Mutating a nanobody against a gamma-glutamylcyclotransferase

The site on this gamma-glutamylcyclotransferase from a Rhodobiaceae bacterium posed a problem of mixed chemistry. It combined proline, alanine and tryptophan surfaces with several arginines, an aspartate and exposed backbone, so a binder had to cover nonpolar patches without leaving polar groups stranded beside them. All structures and effects described here came from computation, and none was measured in an experiment.

Target sequence: MKRLYFAYGSNMATQQMRARCPGAQPLGPARLDGWRFYVNRRGTASIKPAAGHCVHGVVWRIAPEHKTTLDHYEGIRLRRYLAREVTLVHARGMLRGFAYVGTHLGEGRPVRAYLEGVVIPAARAWDLPQTYIEELQGWFRVPPVGPAKPRRPGRSWKP

Starting nanobody (VHH): EVQLVESGGGLVQAGGSLRLSCAASGSTLRLISSRWYRQAPGKQRELVASISYDGSTDYVDSVKGRFTISRDNAENTLYLQMNSLKPEDTAVYYCWDKYFGEEIYDYWGQGTQVTVSS

Predicted structure:
Amino acid sequence: MKRLYFAYGSNMATQQMRARCPGAQPLGPARLDGWRFYVNRRGTASIKPAAGHCVHGVVWRIAPEHKTTLDHYEGIRLRRYLAREVTLVHARGMLRGFAYVGTHLGEGRPVRAYLEGVVIPAARAWDLPQTYIEELQGWFRVPPVGPAKPRRPGRSWKP
Amino acid sequence: EVQLVESGGGLVQAGGSLRLSCAASGSTLRLISSRWYRQAPGKQRELVASISYDGSTDYVDSVKGRFTISRDNAENTLYLQMNSLKPEDTAVYYCWDKYFGEEIYDYWGQGTQVTVSS
Repeated sequence: MKRLYFAYGSNMATQQMRARCPGAQPLGPARLDGWRFYVNRRGTASIKPAAGHCVHGVVWRIAPEHKTTLDHYEGIRLRRYLAREVTLVHARGMLRGFAYVGTHLGEGRPVRAYLEGVVIPAARAWDLPQTYIEELQGWFRVPPVGPAKPRRPGRSWKP
Repeated sequence: EVQLVESGGGLVQAGGSLRLSCAASGSTLRLISSRWYRQAPGKQRELVASISYDGSTDYVDSVKGRFTISRDNAENTLYLQMNSLKPEDTAVYYCWDKYFGEEIYDYWGQGTQVTVSS
């Protein structure tokens, strides 16, 4: 049975989503109220509950095998992300779907190739609001002591 | 295939009003993120108004308070209500929308002429 998937990170990029989930059908952009975008300590996107805030993204209609593939990429077995049911504002009305919500709430600096190179270009391609794109860009603020250095060389953790 | 057809243009005296329509056909998921553009002779095409998937609207400063963009989902039609028209509003007006399929394409209508006389 097909499901609706709300993407707010790199899976907004059509080329990437098509490669991961061949045949997934886009329903277009949508807004998720009561949540906000944040960059986690790994430097990639997640969302957390936040009254008065919203997240913009893209809705995909996906098959069951696509869900299995996405669970792998989102690290479900490692409990990096969990699937949550969400209600979305769409041009054709309210939609019910799911989103991946990160398990670690700590915020960090974005990986530039990820946020500037993939997420923001995808957000522009889907005509997400300019004020929202500016919110995403705000995650590049330089701290007073400069950018963080990579953690110890040779760590085995991969995304 | 998606087609966009504008109508409602014409000749009007300064201070008058016109209502442009843009009918969309083909896919049932059209008019998700829609815009009106205009192009005066010898000028680049410029954005006039937009309406987003969540219903929010935006306008170029020169038309704020005079133009209103709206969408009728039941009729699959985009509108531009133009009030207090000025000679500098004279242009060909185009509707625009995005096709969200295997690839993303911009779709343009063929345009409708608006001429505002002094």

Residues are numbered sequentially along each chain, not by an antibody scheme. Each candidate was made from the running best, initially the starting nanobody, and compared with it.

The first candidate was R35M, at a CDR1 arginine that formed a salt bridge with target D127. It was predicted to impair binding, and no reliable model of the complex emerged. Methionine is long and flexible like arginine but uncharged, so the likely cost was the lost pairing with the carboxylate.

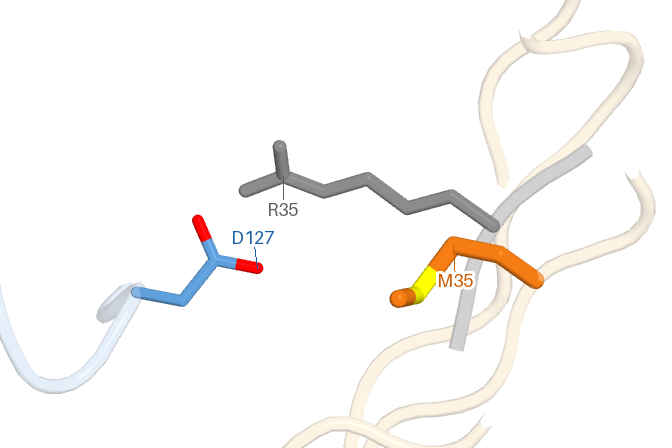
R35M beside target D127, with the old side chain in gray, the new one in orange and the target in blue. Only one of the repeated predictions is pictured each time, with dashes for its possible hydrogen bonds; only those that persist from model to model count as bonds in the text.

Y53V changed a CDR2 tyrosine that lay against target P29, A30, H56, L128 and P129, hydrogen bonded to H56 and made a backbone-to-backbone hydrogen bond with A91. This candidate was expected to be a weaker binder. It could not be placed on the target with confidence, but a short, branched valine presumably supplied neither the ring's reach nor its hydroxyl.

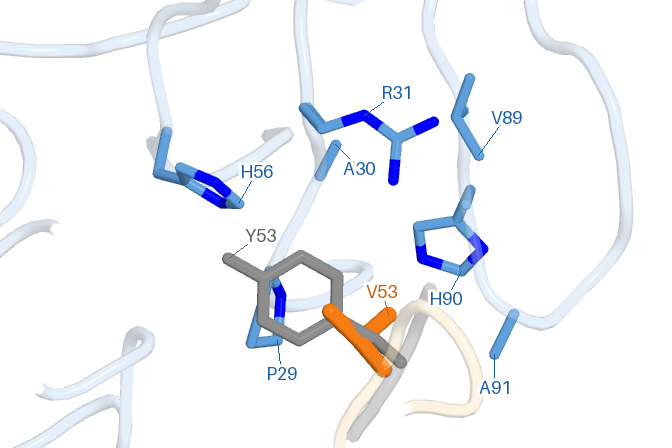
Y53V with target P29, A30, R31, H56 and the V89 to A91 stretch.

Next door in CDR2, D54V replaced an aspartate that rested against target R31 and formed a salt bridge with it. The predicted effect was negative. Here too the binding geometry was uncertain, and the simplest inference was that a nonpolar side chain of similar size could not stand in for a carboxylate facing an arginine.

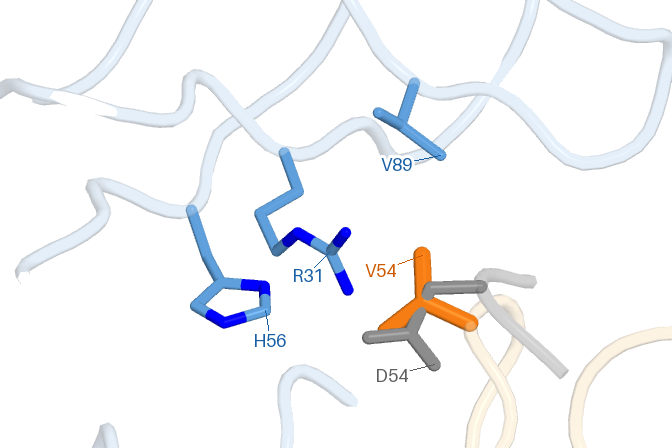
D54V near target R31, H56 and V89.

D58N turned a CDR2 aspartate with no consistent target contact into its amide. It was predicted to improve binding greatly and became the running best. N58 lay against target Q130, while binder Y53 left L128 and P129, settled against R31 and gained hydrogen bonds to the backbone of A30 and R31. Removing a negative charge may have let this edge of the nanobody approach more comfortably, with part of the benefit arising from the resettled tyrosine.

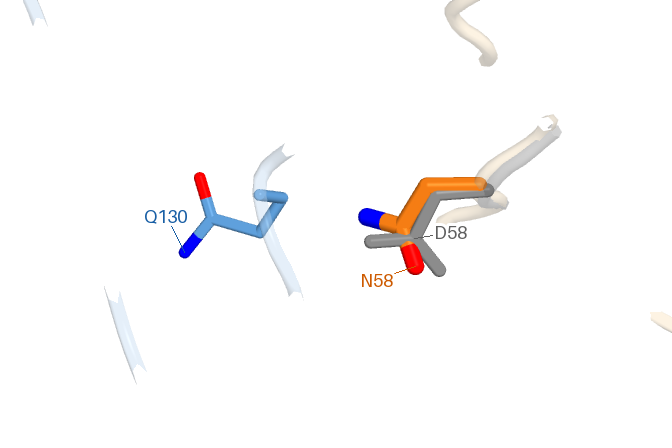
D58N and target Q130, with the old binder superimposed on the new pose.

On that background, F100D altered a CDR3 phenylalanine that packed against target P29 and W126. The mutation was predicted to be strongly deleterious. D100 kept no lasting contact with the target. Proline and tryptophan rings offer good surfaces for an aromatic partner, whereas a small carboxylate, costly to strip of water, was probably a poor match.

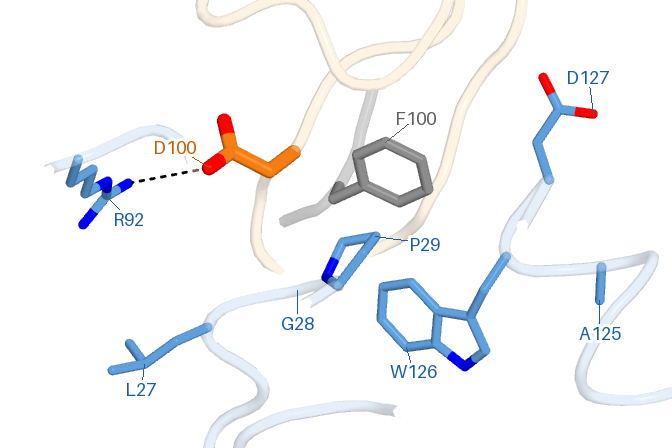
F100D among target residues including L27, G28, P29, W126 and D127.

S33H came at a CDR1 serine that sat against target D127 and hydrogen bonded to it. The candidate was predicted to bind much worse and gave no dependable pose. Histidine can also donate a hydrogen bond, but its ring may have been too bulky to do so from where the serine sat.

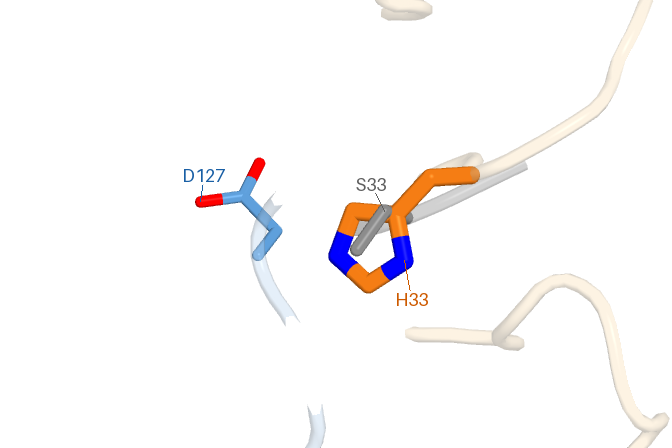
S33H next to target D127.

W96H reduced the size of a CDR3 tryptophan that also packed against target D127. A weaker binder was the predicted result. H96 no longer touched the target consistently, which suggested that the larger indole was needed to reach the aspartate and help enclose it.

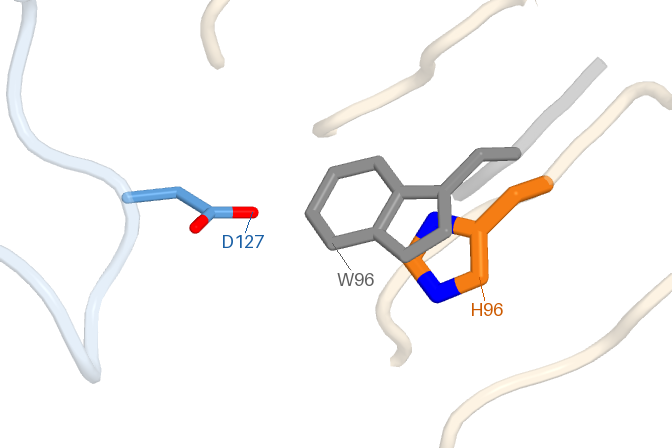
W96H and target D127.

S33A removed only the hydroxyl through which the binder's serine bonded to target D127. This was predicted to impair binding severely. A33 still packed against D127, and binder K98 gained a hydrogen bond to the backbone of target A125, but the bond from position 33 was gone. Together with S33H, this implied that the position needed a hydrogen bond donor as well as a small size.

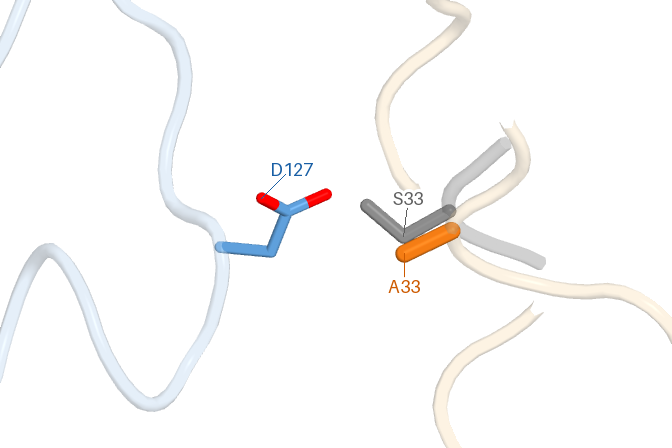
S33A beside target D127.

Y53F likewise deleted a hydroxyl, from a binder tyrosine that now packed on target P29, A30, R31 and H56 and hydrogen bonded to H56 and the backbone of A30 and R31. The predicted effect was large and negative. F53 kept all those packing partners and added H90, yet the hydrogen bonds disappeared, and binder K98 lost its packing on D127. With Y53V in mind, nonpolar contact alone seemed insufficient here, and the hydroxyl probably satisfied polar groups that the ring covered.

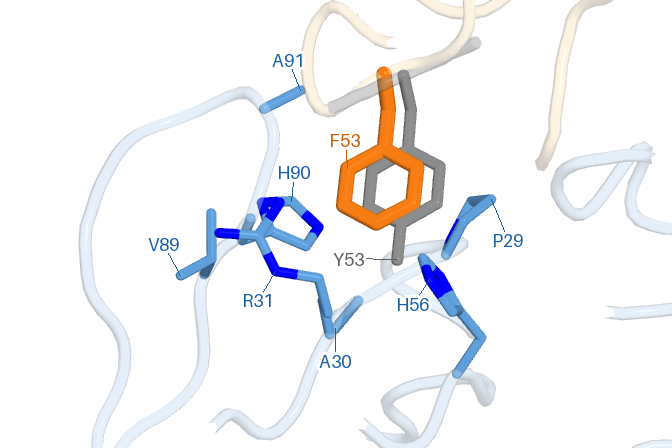
Y53F with target P29, A30, R31, H56 and H90 among the surrounding residues.

S33P put proline in place of the CDR1 serine that bonded to target D127. It was expected to be a far weaker binder. P33 made no stable contact, binder I32 came off target A91, binder K98 stopped packing on D127, and binder R30 ended up near the like charge of target R92. Proline has no donor and restricts the backbone, so it may have disturbed the loop in addition to losing the hydrogen bond.

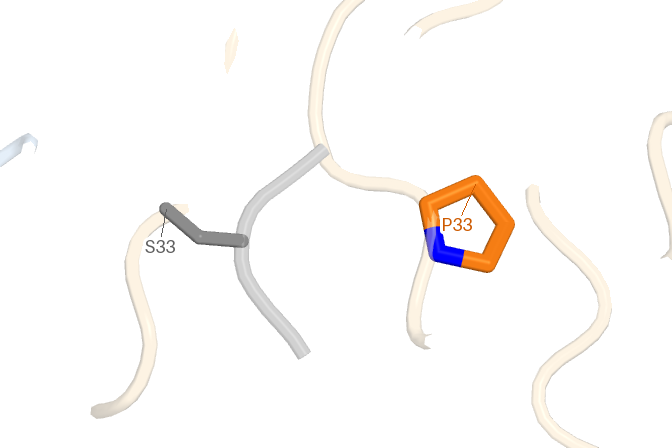
S33P with the old binder superimposed on the new pose and no target residue near enough to draw.

F100H exchanged the binder's ring against target P29 and W126 for a smaller, more polar one. This was predicted to be highly deleterious. H100 held on to W126 but lost P29. Since aspartate had also fared badly, the position appeared to need a sizeable nonpolar surface, which aromaticity alone did not provide.

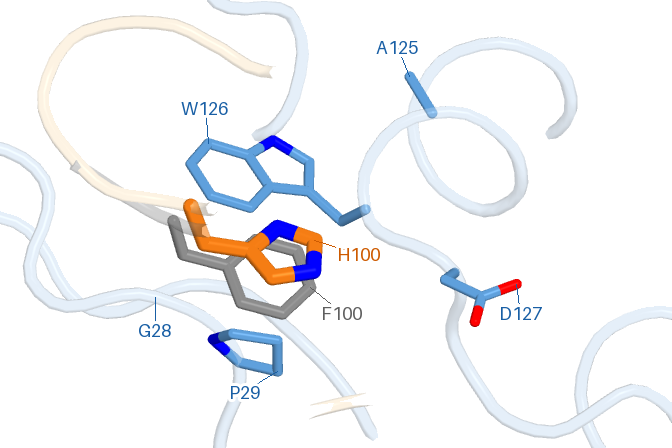
F100H with target G28, P29, A125, W126 and D127.

L31Y enlarged a CDR1 leucine that had no regular contact with the target. The candidate was predicted to bind much better and became the running best, now carrying D58N/L31Y. Y31 made no regular contact either, but the interface around it shifted. Binder I32 moved from target A91 to W126, and binder K98 gained a hydrogen bond to the backbone of A125. Meanwhile binder Y53 stopped packing on target R31, binder F100 left P29, and binder R30 came close to the like-charged target R92. These mixed changes did not clearly explain the gain, though the tyrosine may have acted indirectly by reshaping CDR1.

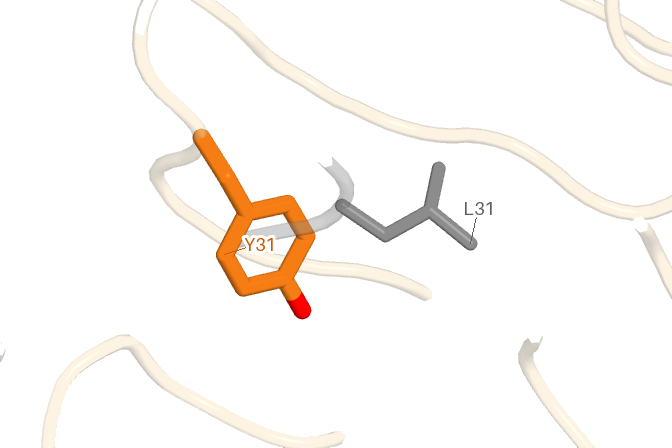
L31Y with the old binder overlaid on the new pose and no target residue close enough to be shown.

I32N made a polar residue of the CDR1 isoleucine that now packed against target W126. It was predicted to impair binding greatly. N32 had no persistent contact, binder W96 lost D127, and binder F100 slipped from P26 back toward P29. Binder Y31 reached target A91, and binder R30 moved away from R92, but neither made up the difference. The tryptophan evidently favored a hydrocarbon neighbor, whose loss may have unsettled the nearby packing.

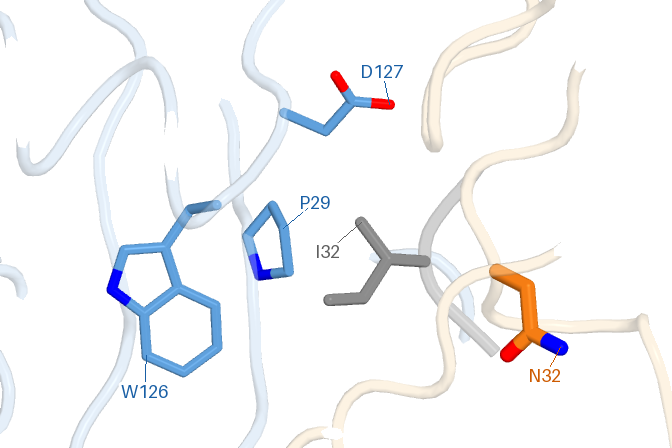
I32N near target P29, W126 and D127.

E103Q neutralized a CDR3 glutamate that formed a salt bridge with target R18. The mutation was predicted to be deleterious. Q103 did not stay in contact with the target, and because glutamine has almost the same shape, the charge was probably what mattered. The contrast with D58N was useful: there, the acid converted to an amide had no partner to lose.

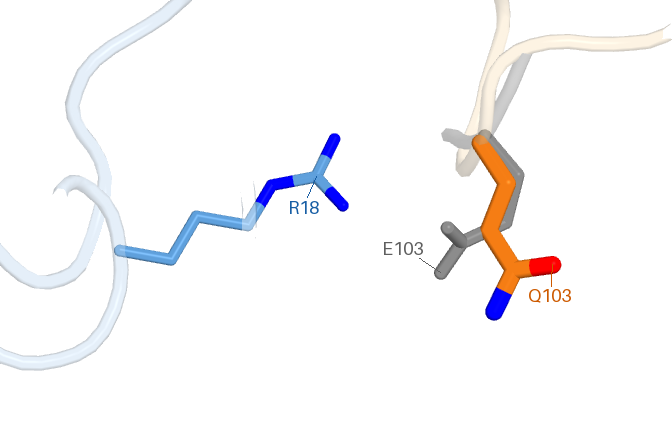
E103Q and target R18.

S33R placed a positive charge at the binder serine that touched and hydrogen bonded to target D127. This candidate was predicted to bind far worse. R33 did form a salt bridge with D127, packed against it and bonded to its backbone. Binder K98 also gained a salt bridge with D127, and binder Y53 and N73 gained bonds to the backbone of target A91. However, binder R35 lost its salt bridge with D127, and Y53 lost its bond to the backbone of target A30. The long arginine seemed to displace existing partners, so an attractive charge pair was no substitute for the compact hydroxyl.

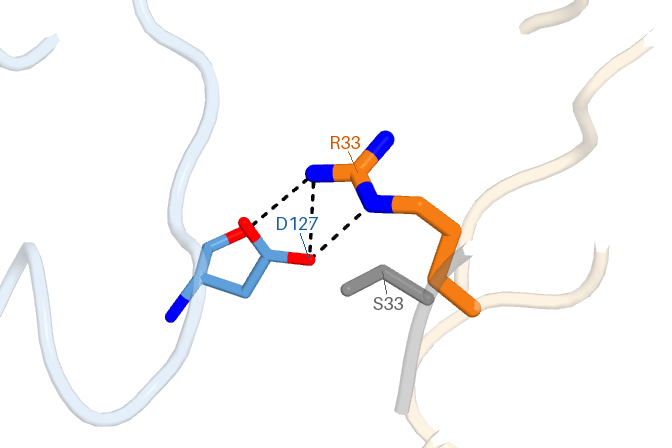
S33R against target D127.

The best design overall was L31Y/D58N. It had a confidently modelled interface and was expected to be a much stronger binder than the starting nanobody.

Its sequence was: EVQLVESGGGLVQAGGSLRLSCAASGSTLRYISSRWYRQAPGKQRELVASISYDGSTNYVDSVKGRFTISRDNAENTLYLQMNSLKPEDTAVYYCWDKYFGEEIYDYWGQGTQVTVSS

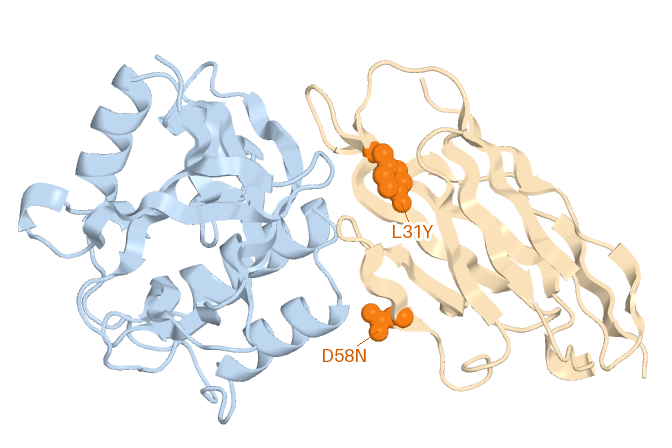
The whole final complex, with the target in pale blue, the binder in pale orange and the side chains changed from the start as orange spheres.

Taken together, the predictions favored a binder that surrounded target D127 with a small hydroxyl at position 33, a positive charge at 35 and a large ring at 96, with binder K98 alongside bonding to the backbone of A125. Target W126 was best met by nonpolar side chains: binder I32, the untested I104, and F100, which also covered target P26 to G28. The surface around target P29, A30 and H56 called for tyrosine at binder position 53, for both its ring and its hydroxyl. Target R31 and R18 favored the acids at binder positions 54 and 103.

The predictions argued against neutralizing paired charges, putting polar residues against W126, removing the hydroxyl at 53, or replacing S33 with something bulkier or unable to donate a hydrogen bond. They favored tyrosine at binder position 31 and asparagine at 58, both at positions that had lacked consistent target contact, where a change could apparently adjust the fit while the main polar anchors stayed in place.